The starting design is a nanobody modelled against an exposed stretch of strands and loops on the carbon storage regulator from Gimesia. CDR3 supplies most of the hydrophobic contact, while CDR1 and CDR2 reach the target's backbone alongside it. All structures and binding effects here come from computation, and none is an experimental result.

Target sequence: MFVISRKTNESVFINELEVTVGWIRFNKVQLIIGFDDEIAPLEDILYESTKMEIGDEISIIAVHITKDKVRLGIDAPRGTRIDRSKGPES

Starting nanobody: QVQLVESGGGLVQAGGSLRLSCAASGNISSNNTMGWYRQTPGSQRELVATIKRLFGVFAGNTNYVDSVKGRFTISGDNAKNTVYLQMSSLKPEDTAVYYCNLKFITLRPLGVAEYWGQGTQVTVSS

Computed backbone of the complex, before any changes:
């Protein structure tokens, strides 16, 4: 499991997928999920200690939520790129 | 099931105006992108305009192809789940079948769901 802390408007990239932290509330956080600037990103709400599944092989867990940040746990297959910044373009 | 129903096409003289409507229904993500594309015989569909909907509300994130900027306006009605294309100063080269398009991100499978309307003919006479 990859673990990363993010504040509002901060992102983690899972391969080409951008996961952005939106608002943070007691025991829940908004996640904004996209991979194309032309298409409106998906929004969802993740509760502390709950899991969001992305496809068959990726999951995101809100491990711990504080007032101004969330600790995300990411499970993904070996070889998956997980980074704070967009990967090298071409 | 997602359905897109277009209306408002027809015959109009050059310099005239027309308003296209696209009503969306079905199981649609509250975050989506709707738009209009057009096609003439023997060509690929061309983007005309798009508008994003965020949390069920048309957000005004609009995009236009250069050839229609200043003449066409895309807008939406949240209550009716409908997008409009207001076309003004129409030219014969705007003659095409206009298609409504809807896209939204899915998580399982991870990807983009895409839907098209049946198309509505717009004919601009000189």
């Amino acid at each position: 499991m990859f673990v990363i802390s993010r504040k509002t408007n901060e992102s983690v990239f899972i391969n080409e997928l951008e996961v952005t932290v939106g608002w943070i509330r007691f025991n829940k956080v908004q996640l904004i999920i996209g991979f194309d600037d032309e298409i409106a990103p998906l929004e969802d709400i993740l509760y502390e200690s709950t899991k969001m599944e992305i496809g068959d092989e990726i999951s995101i867990i809100a491990v711990h939520i504080t007032k101004d940040k969330v600790r995300l746990g990411i499970d993904a297959p070996r070889g998956t790129r997980i980074d704070r910044s967009k990967g090298p373009e071409s | 099931q997602v359905q897109l129903v277009e209306s408002g096409g027809g015959l109009v003289q050059a310099g005239g105006s027309l308003r296209l409507s696209c009503a969306a229904s079905g199981n649609i993500s509250s975050n989506n992108t709707m738009g209009w594309y057009r096609q003439t015989p023997g060509s690929q569909r061309e983007l005309v305009a798009t508008i994003k909907r965020l949390f069920g509300v048309f957000a005004g994130n609009t995009n236009y192809v250069d050839s229609v900027k200043g003449r066409f306006t895309i807008s939406g009605d949240n209550a009716k789940n409908t997008v409009y294309l207001q076309m003004s100063s129409l030219k014969p080269e705007d003659t095409a079948v206009y298609y409504c398009n809807l896209k939204f991100i899915t998580l399982r499978p991870l990807g983009v769901a895409e839907y098209w309307g049946q198309g509505t003919q717009v004919t601009v006479s000189s």

Numbering runs sequentially along each chain, with no antibody scheme. The binder's I105, L110 and V112 gather around target F35, L107 lies against target L42 and I54, and R108 pairs with target E53. Binder N31, T33 and K52 hydrogen-bond to the backbone of target P41, A40 and D37, respectively. Each variant is built on, and compared with, the best design so far, which I call the baseline.

The predicted verdict on K52→S/F55→D in the binder is that binding holds steady. Both positions are in CDR2. Serine loses the lysine's hydrogen bond to the backbone of target D37 and only grazes A40, while aspartate gives up the phenylalanine's packing on target E43. Those contacts appear dispensable here, but nothing is gained and the baseline stays.

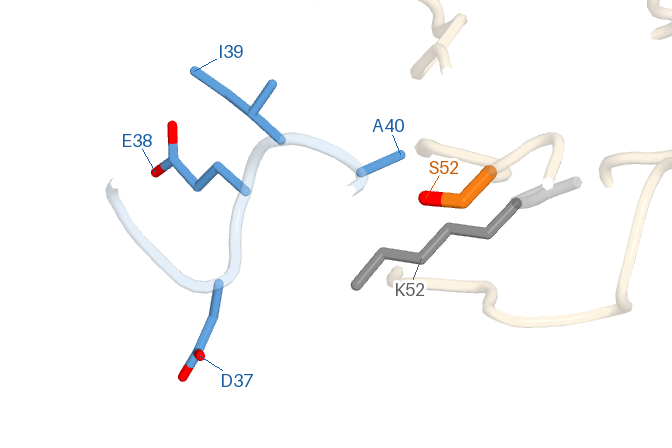
K52→S beside target D37, E38, I39 and A40, with the old side chain gray, the new one orange and the target's residues blue. Throughout, dashed lines are the polar contacts of just the one model drawn; a bond that most other predictions lack is treated as absent in the text.

For L107→P, predicted binding is far lower. This CDR3 leucine packs against target L42 and I54, and its backbone hydrogen-bonds to that of target G55. With proline, the model cannot place the binder confidently. Proline has no backbone NH and restricts the loop's shape, so both the packing and the backbone pairing could suffer.

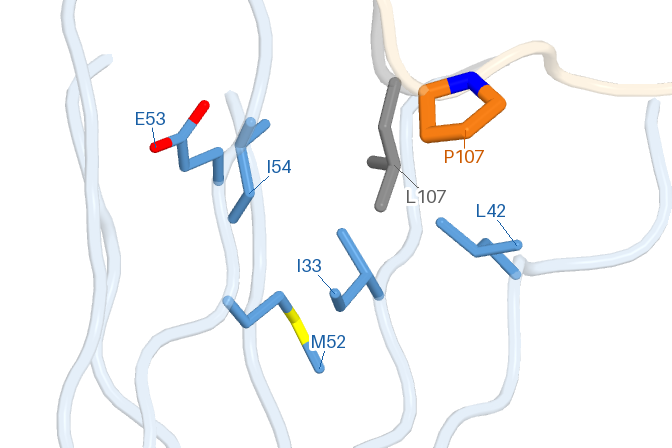
L107→P with target I33, L42, M52, E53 and I54.

R108→E yields a binder that is expected to grip much less firmly than the baseline. The CDR3 arginine rests on target E53 and G55 and forms a salt bridge with E53. The glutamate variant has no reliable pose to inspect, but repulsion is a reasonable inference when a negative charge replaces a positive one beside an acidic residue.

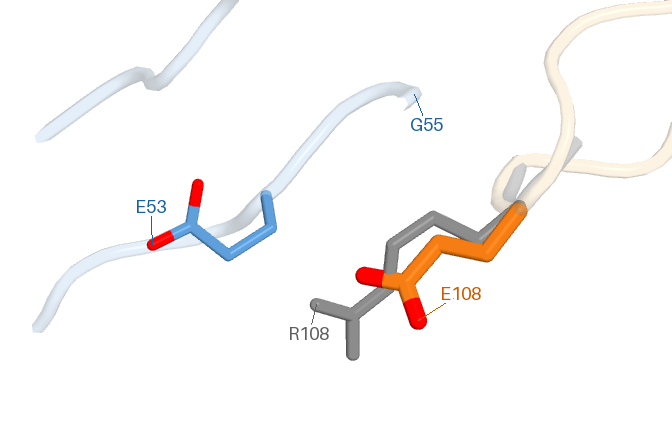
R108→E with target E53 and G55.

With F104→S/I105→A in CDR3, the computed verdict is little change. Position 104 only brushes target I39 with either side chain. Alanine at 105 keeps target F35 and picks up L42, but loses G34, I39 and P41, while binder L54 gains contact with target A40. The new contacts may offset the lost ones. Neither substitution is kept.

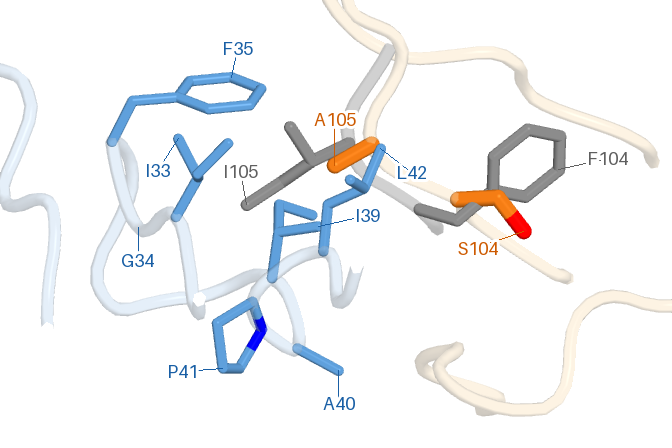
F104→S/I105→A with target G34, F35, I39, P41 and L42.

For F55→W/V112→I, modelled binding is about the same. Tryptophan in CDR2 still packs on target E43 and adds a hydrogen bond to it, and isoleucine in CDR3 covers target F35 and I39 just as valine does. The larger side chains seem to fit without offering an advantage, so the starting design remains the baseline.

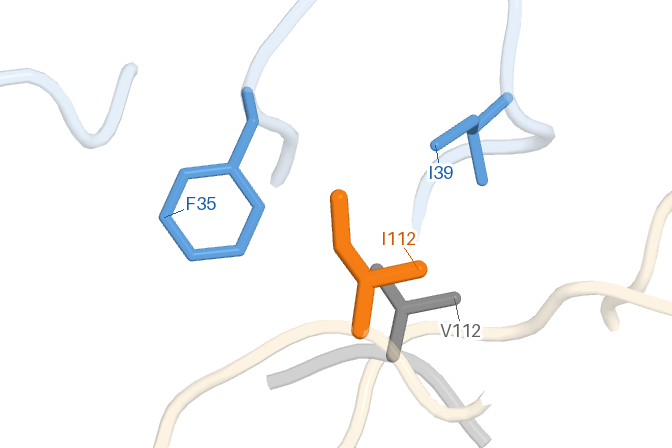
V112→I with target F35 and I39.

F55→L/L107→Q gives a binder predicted to hold the target far more weakly. No confident placement emerges, so the old contacts of F55 with target E43, and of L107 with target L42 and I54, have no new ones to compare against. I suspect the polar glutamine, since it replaces a leucine in hydrophobic surroundings and position 55 tolerates other changes, but the pair does not isolate it.

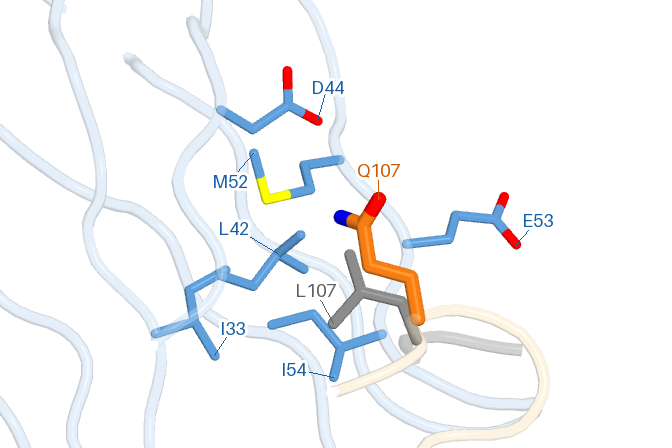
L107→Q with target L42, D44, M52, E53 and I54.

The verdict for S30→R/F104→W is improved predicted binding. In CDR1, serine has no consistent target contact, whereas arginine just reaches target E43. Tryptophan at 104 skims target I39 much as phenylalanine does, and binder R108 loses its packing on target G55. A positive charge near E43 could help, though contacts this light cannot show which substitution matters. Both enter the baseline.

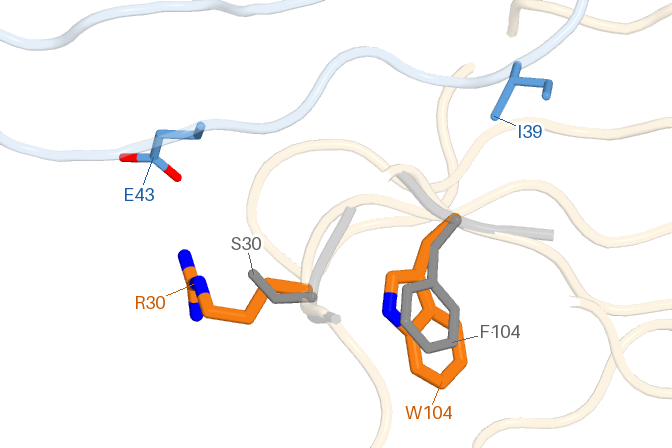
S30→R/F104→W with target I39 and E43.

For I105→Y, computed binding is lower. In this baseline, isoleucine packs on target G34, F35, I39 and L42. Tyrosine keeps those, extends to A40 and P41, and hydrogen-bonds to D36 and to the backbone of F35 and D36. The contacts look richer and do not explain the decline. The isoleucine stays.

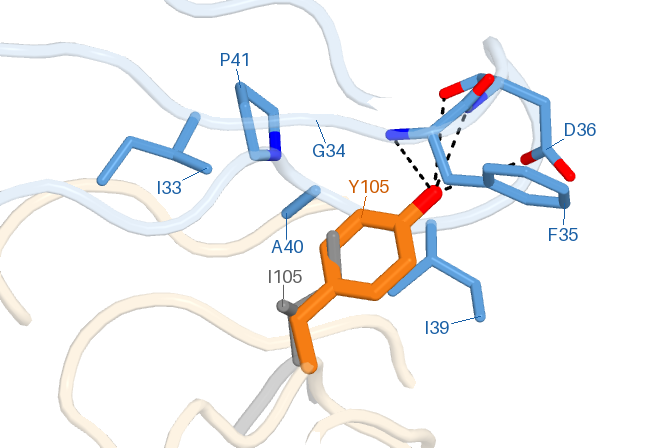
I105→Y with target G34, F35, D36, I39, A40 and P41.

N32→I yields a binder expected to grip more firmly than the baseline. This CDR1 position makes only glancing contact with target A40 before and after, so direct packing does not account for the gain. An effect on the loop's shape is possible. The substitution is carried forward alongside R30 and W104.

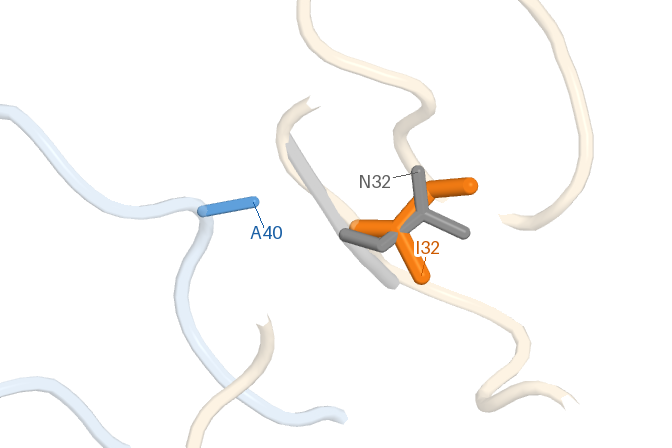
N32→I with target A40.

With I105→A alone, the predicted verdict is much worse binding. Alanine retains target F35 and L42 but loses G34 and I39. Binder L107 also comes off target I33, and V112 off F35, although binder T33 gains a hydrogen bond to the backbone of target E38 and L54 reaches P41. The small side chain probably leaves the hydrophobic cluster underfilled. Its earlier neutral showing, with F104→S in the starting design, suggests that the cost depends on the surrounding residues.

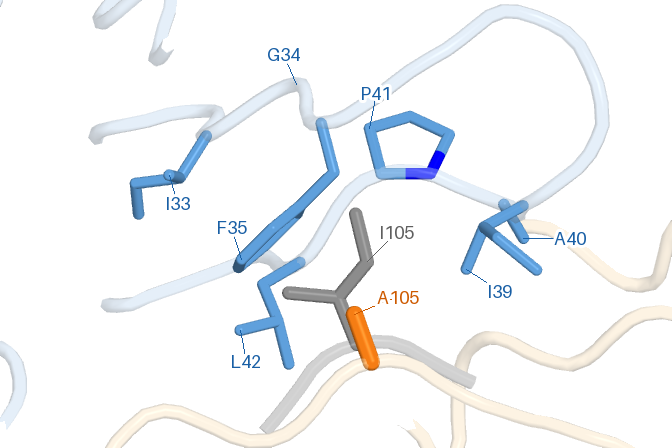
I105→A with target I33, G34, F35, I39 and L42.

For S29→A/I105→Y, modelled binding drops. Alanine in CDR1 loses the serine's faint contact with target L42. Tyrosine again spreads across the target from G34 to L42 and hydrogen-bonds around D36, but binder V112 loses target F35. The result resembles that of tyrosine alone in the previous baseline, and neither substitution is retained.

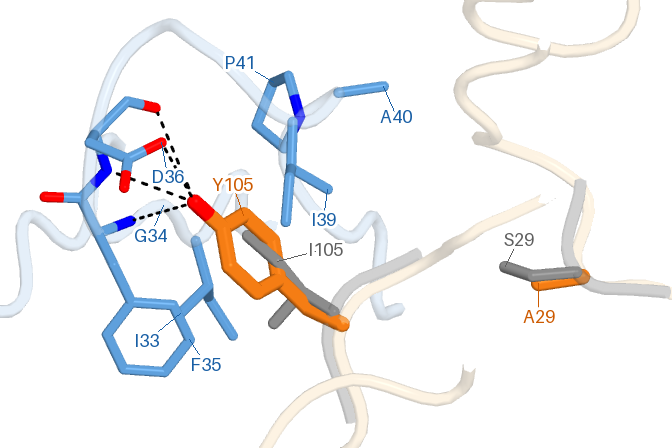
S29→A/I105→Y with target G34, F35, D36, I39, A40 and P41.

R30→H/I105→F produces a binder with a far weaker predicted grip. In the current baseline, R30 forms a salt bridge with target E43, which the shorter, mostly neutral histidine merely grazes. Phenylalanine keeps target G34 and F35 but trades I39 and L42 for L17 and I33, and binder L110 loses F35. Either the missing charge pair or the rearranged packing could be responsible.

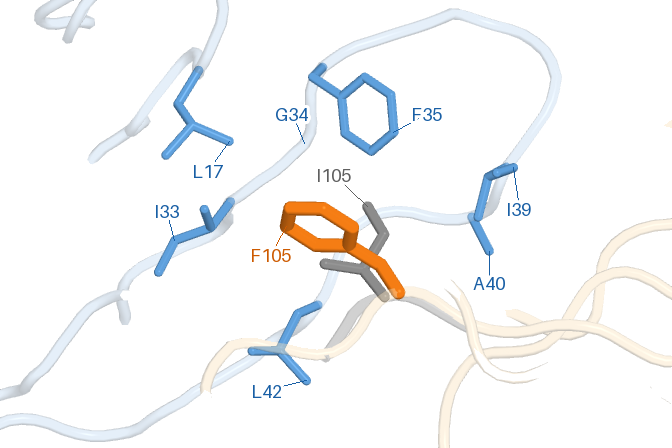
I105→F with target L17, I33, G34, F35, I39 and L42.

The computed verdict on L54→I/I105→Y is a large loss of binding. In CDR2, leucine packs on target A40, while isoleucine only brushes A40 and P41. Tyrosine makes the same broad contacts as before, and binder V112 again leaves target F35. The drop is steeper than with S29→A/I105→Y, hinting that isoleucine's branching close to the backbone suits position 54 poorly.

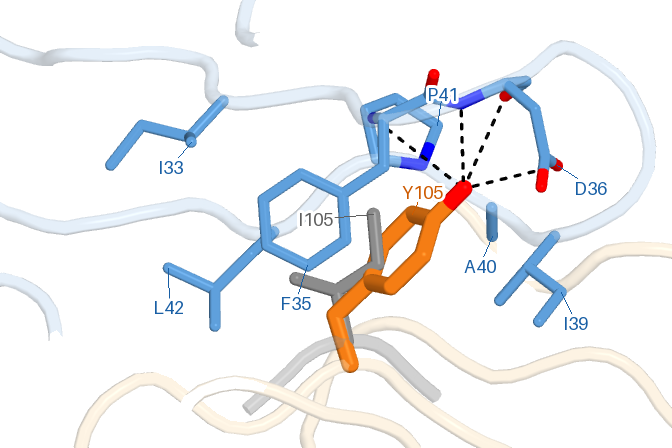
I105→Y with target F35, D36, I39, A40, P41 and L42.

For N31→Y/G111→V, binding is predicted to fall sharply. Tyrosine in CDR1 exchanges the asparagine's hydrogen bond to the backbone of target P41 for packing on P41, L42 and E43 and a hydrogen bond to E43. Valine in CDR3 loses the glycine's light touch on target F35. Binder L110 and V112 also lose F35, and I105 loses target G34. A loosened CDR3 may outweigh the new CDR1 contacts, though either substitution could cause it.

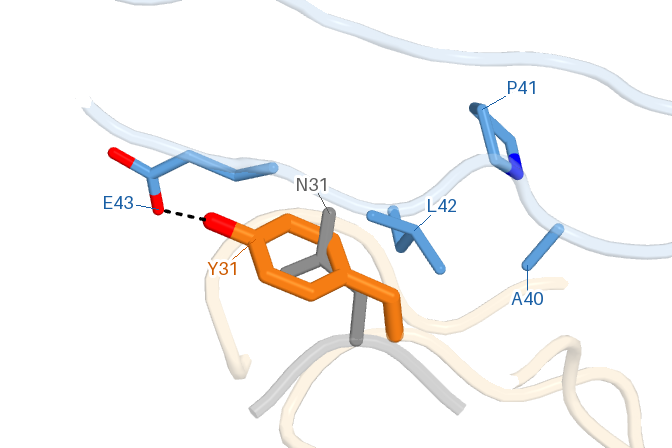
N31→Y with target A40, P41, L42 and E43.

R53→Y/G111→Y makes a binder expected to grip far less firmly. The CDR2 arginine and CDR3 glycine lightly touch target A40 and F35, respectively, and neither tyrosine finds a lasting contact. Binder L110 swaps target F35 for L17, I105 loses target G34, and L107 loses target M52. This shift in CDR3 resembles the previous variant's and may reflect the shared change at 111, although that position is not tested alone.

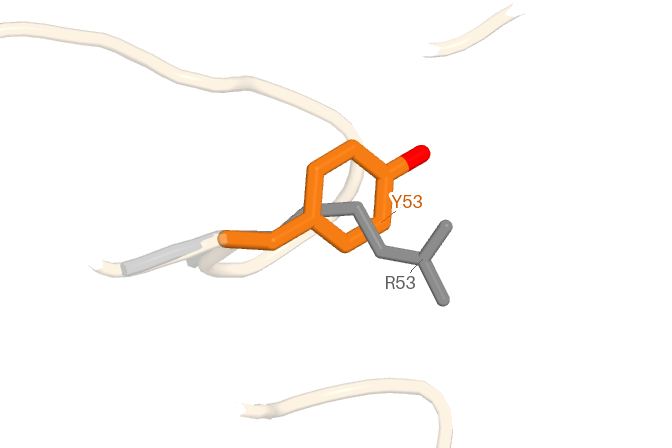
R53→Y, with no target residue near enough to be drawn.

With I105→Y/G111→R, the predicted verdict is better binding. Tyrosine packs on target F35, D36, I39 and L42 and hydrogen-bonds to D36, without the backbone bonds it makes in the other tyrosine variants. Arginine has no stable target contact of its own. Binder K103 gains a salt bridge with target E38, T33 bonds to the E38 backbone, and L54 reaches target P41. In exchange, binder L107 loses target I33 and its backbone bond to G55, and R108 stops packing on E53.

Since the other tyrosine variants all fare worse, R111 may help by reseating the loop or by adding positive charge near an acidic surface. It is never tried alone, so the gain belongs to the pair, and both are kept. Evidently position 111 need not be glycine.

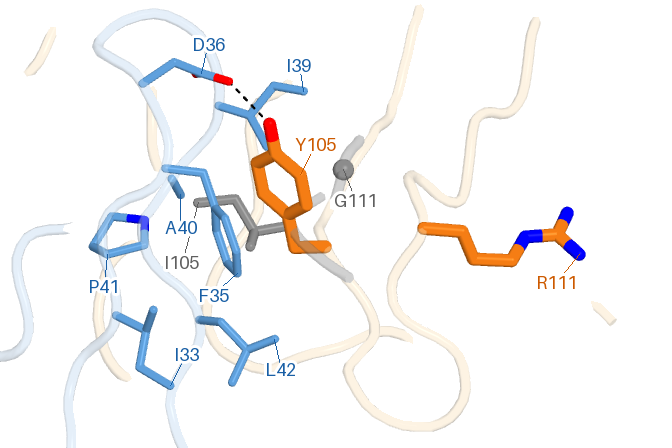
I105→Y/G111→R with target F35, D36, I39, A40, P41 and L42.

That variant is the best overall, carrying S30→R/N32→I/F104→W/I105→Y/G111→R. It is predicted to bind far better than the starting design, and its interface is modelled with confidence.

Final nanobody: QVQLVESGGGLVQAGGSLRLSCAASGNISRNITMGWYRQTPGSQRELVATIKRLFGVFAGNTNYVDSVKGRFTISGDNAKNTVYLQMSSLKPEDTAVYYCNLKWYTLRPLRVAEYWGQGTQVTVSS

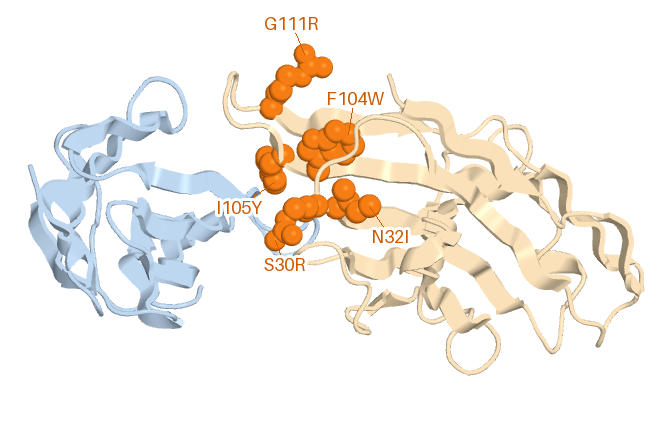
The whole final complex, with the target pale blue, the binder pale orange and side chains that differ from the start as orange spheres.

The predictions favor a hydrophobic CDR3 covering target F35, I39, L42, M52 and I54. That means leucine at binder 107, aliphatic side chains at 110 and 112, and a substantial one at 105: isoleucine, or tyrosine when accompanied by R111. They also favor positive charges facing the target's acidic residues. In the final model, binder R30 pairs with target E43, K103 with E38, and R108 with D44 in place of its original partner, E53.

Around the target loop from D37 to P41, the best design keeps backbone hydrogen bonds from binder N31, T33 and K52, plus packing from L54, although K52 looks replaceable and neighboring position 55 is permissive. Binder I32 and W104 belong in the favored sequence despite making little contact, with only I32 tested alone.

The predictions argue against proline and probably glutamine at 107, a negative charge at 108, and alanine at 105 in the improved background. Be wary, too, of combinations that pull binder L110 off target F35, since each of those is computed to bind far worse.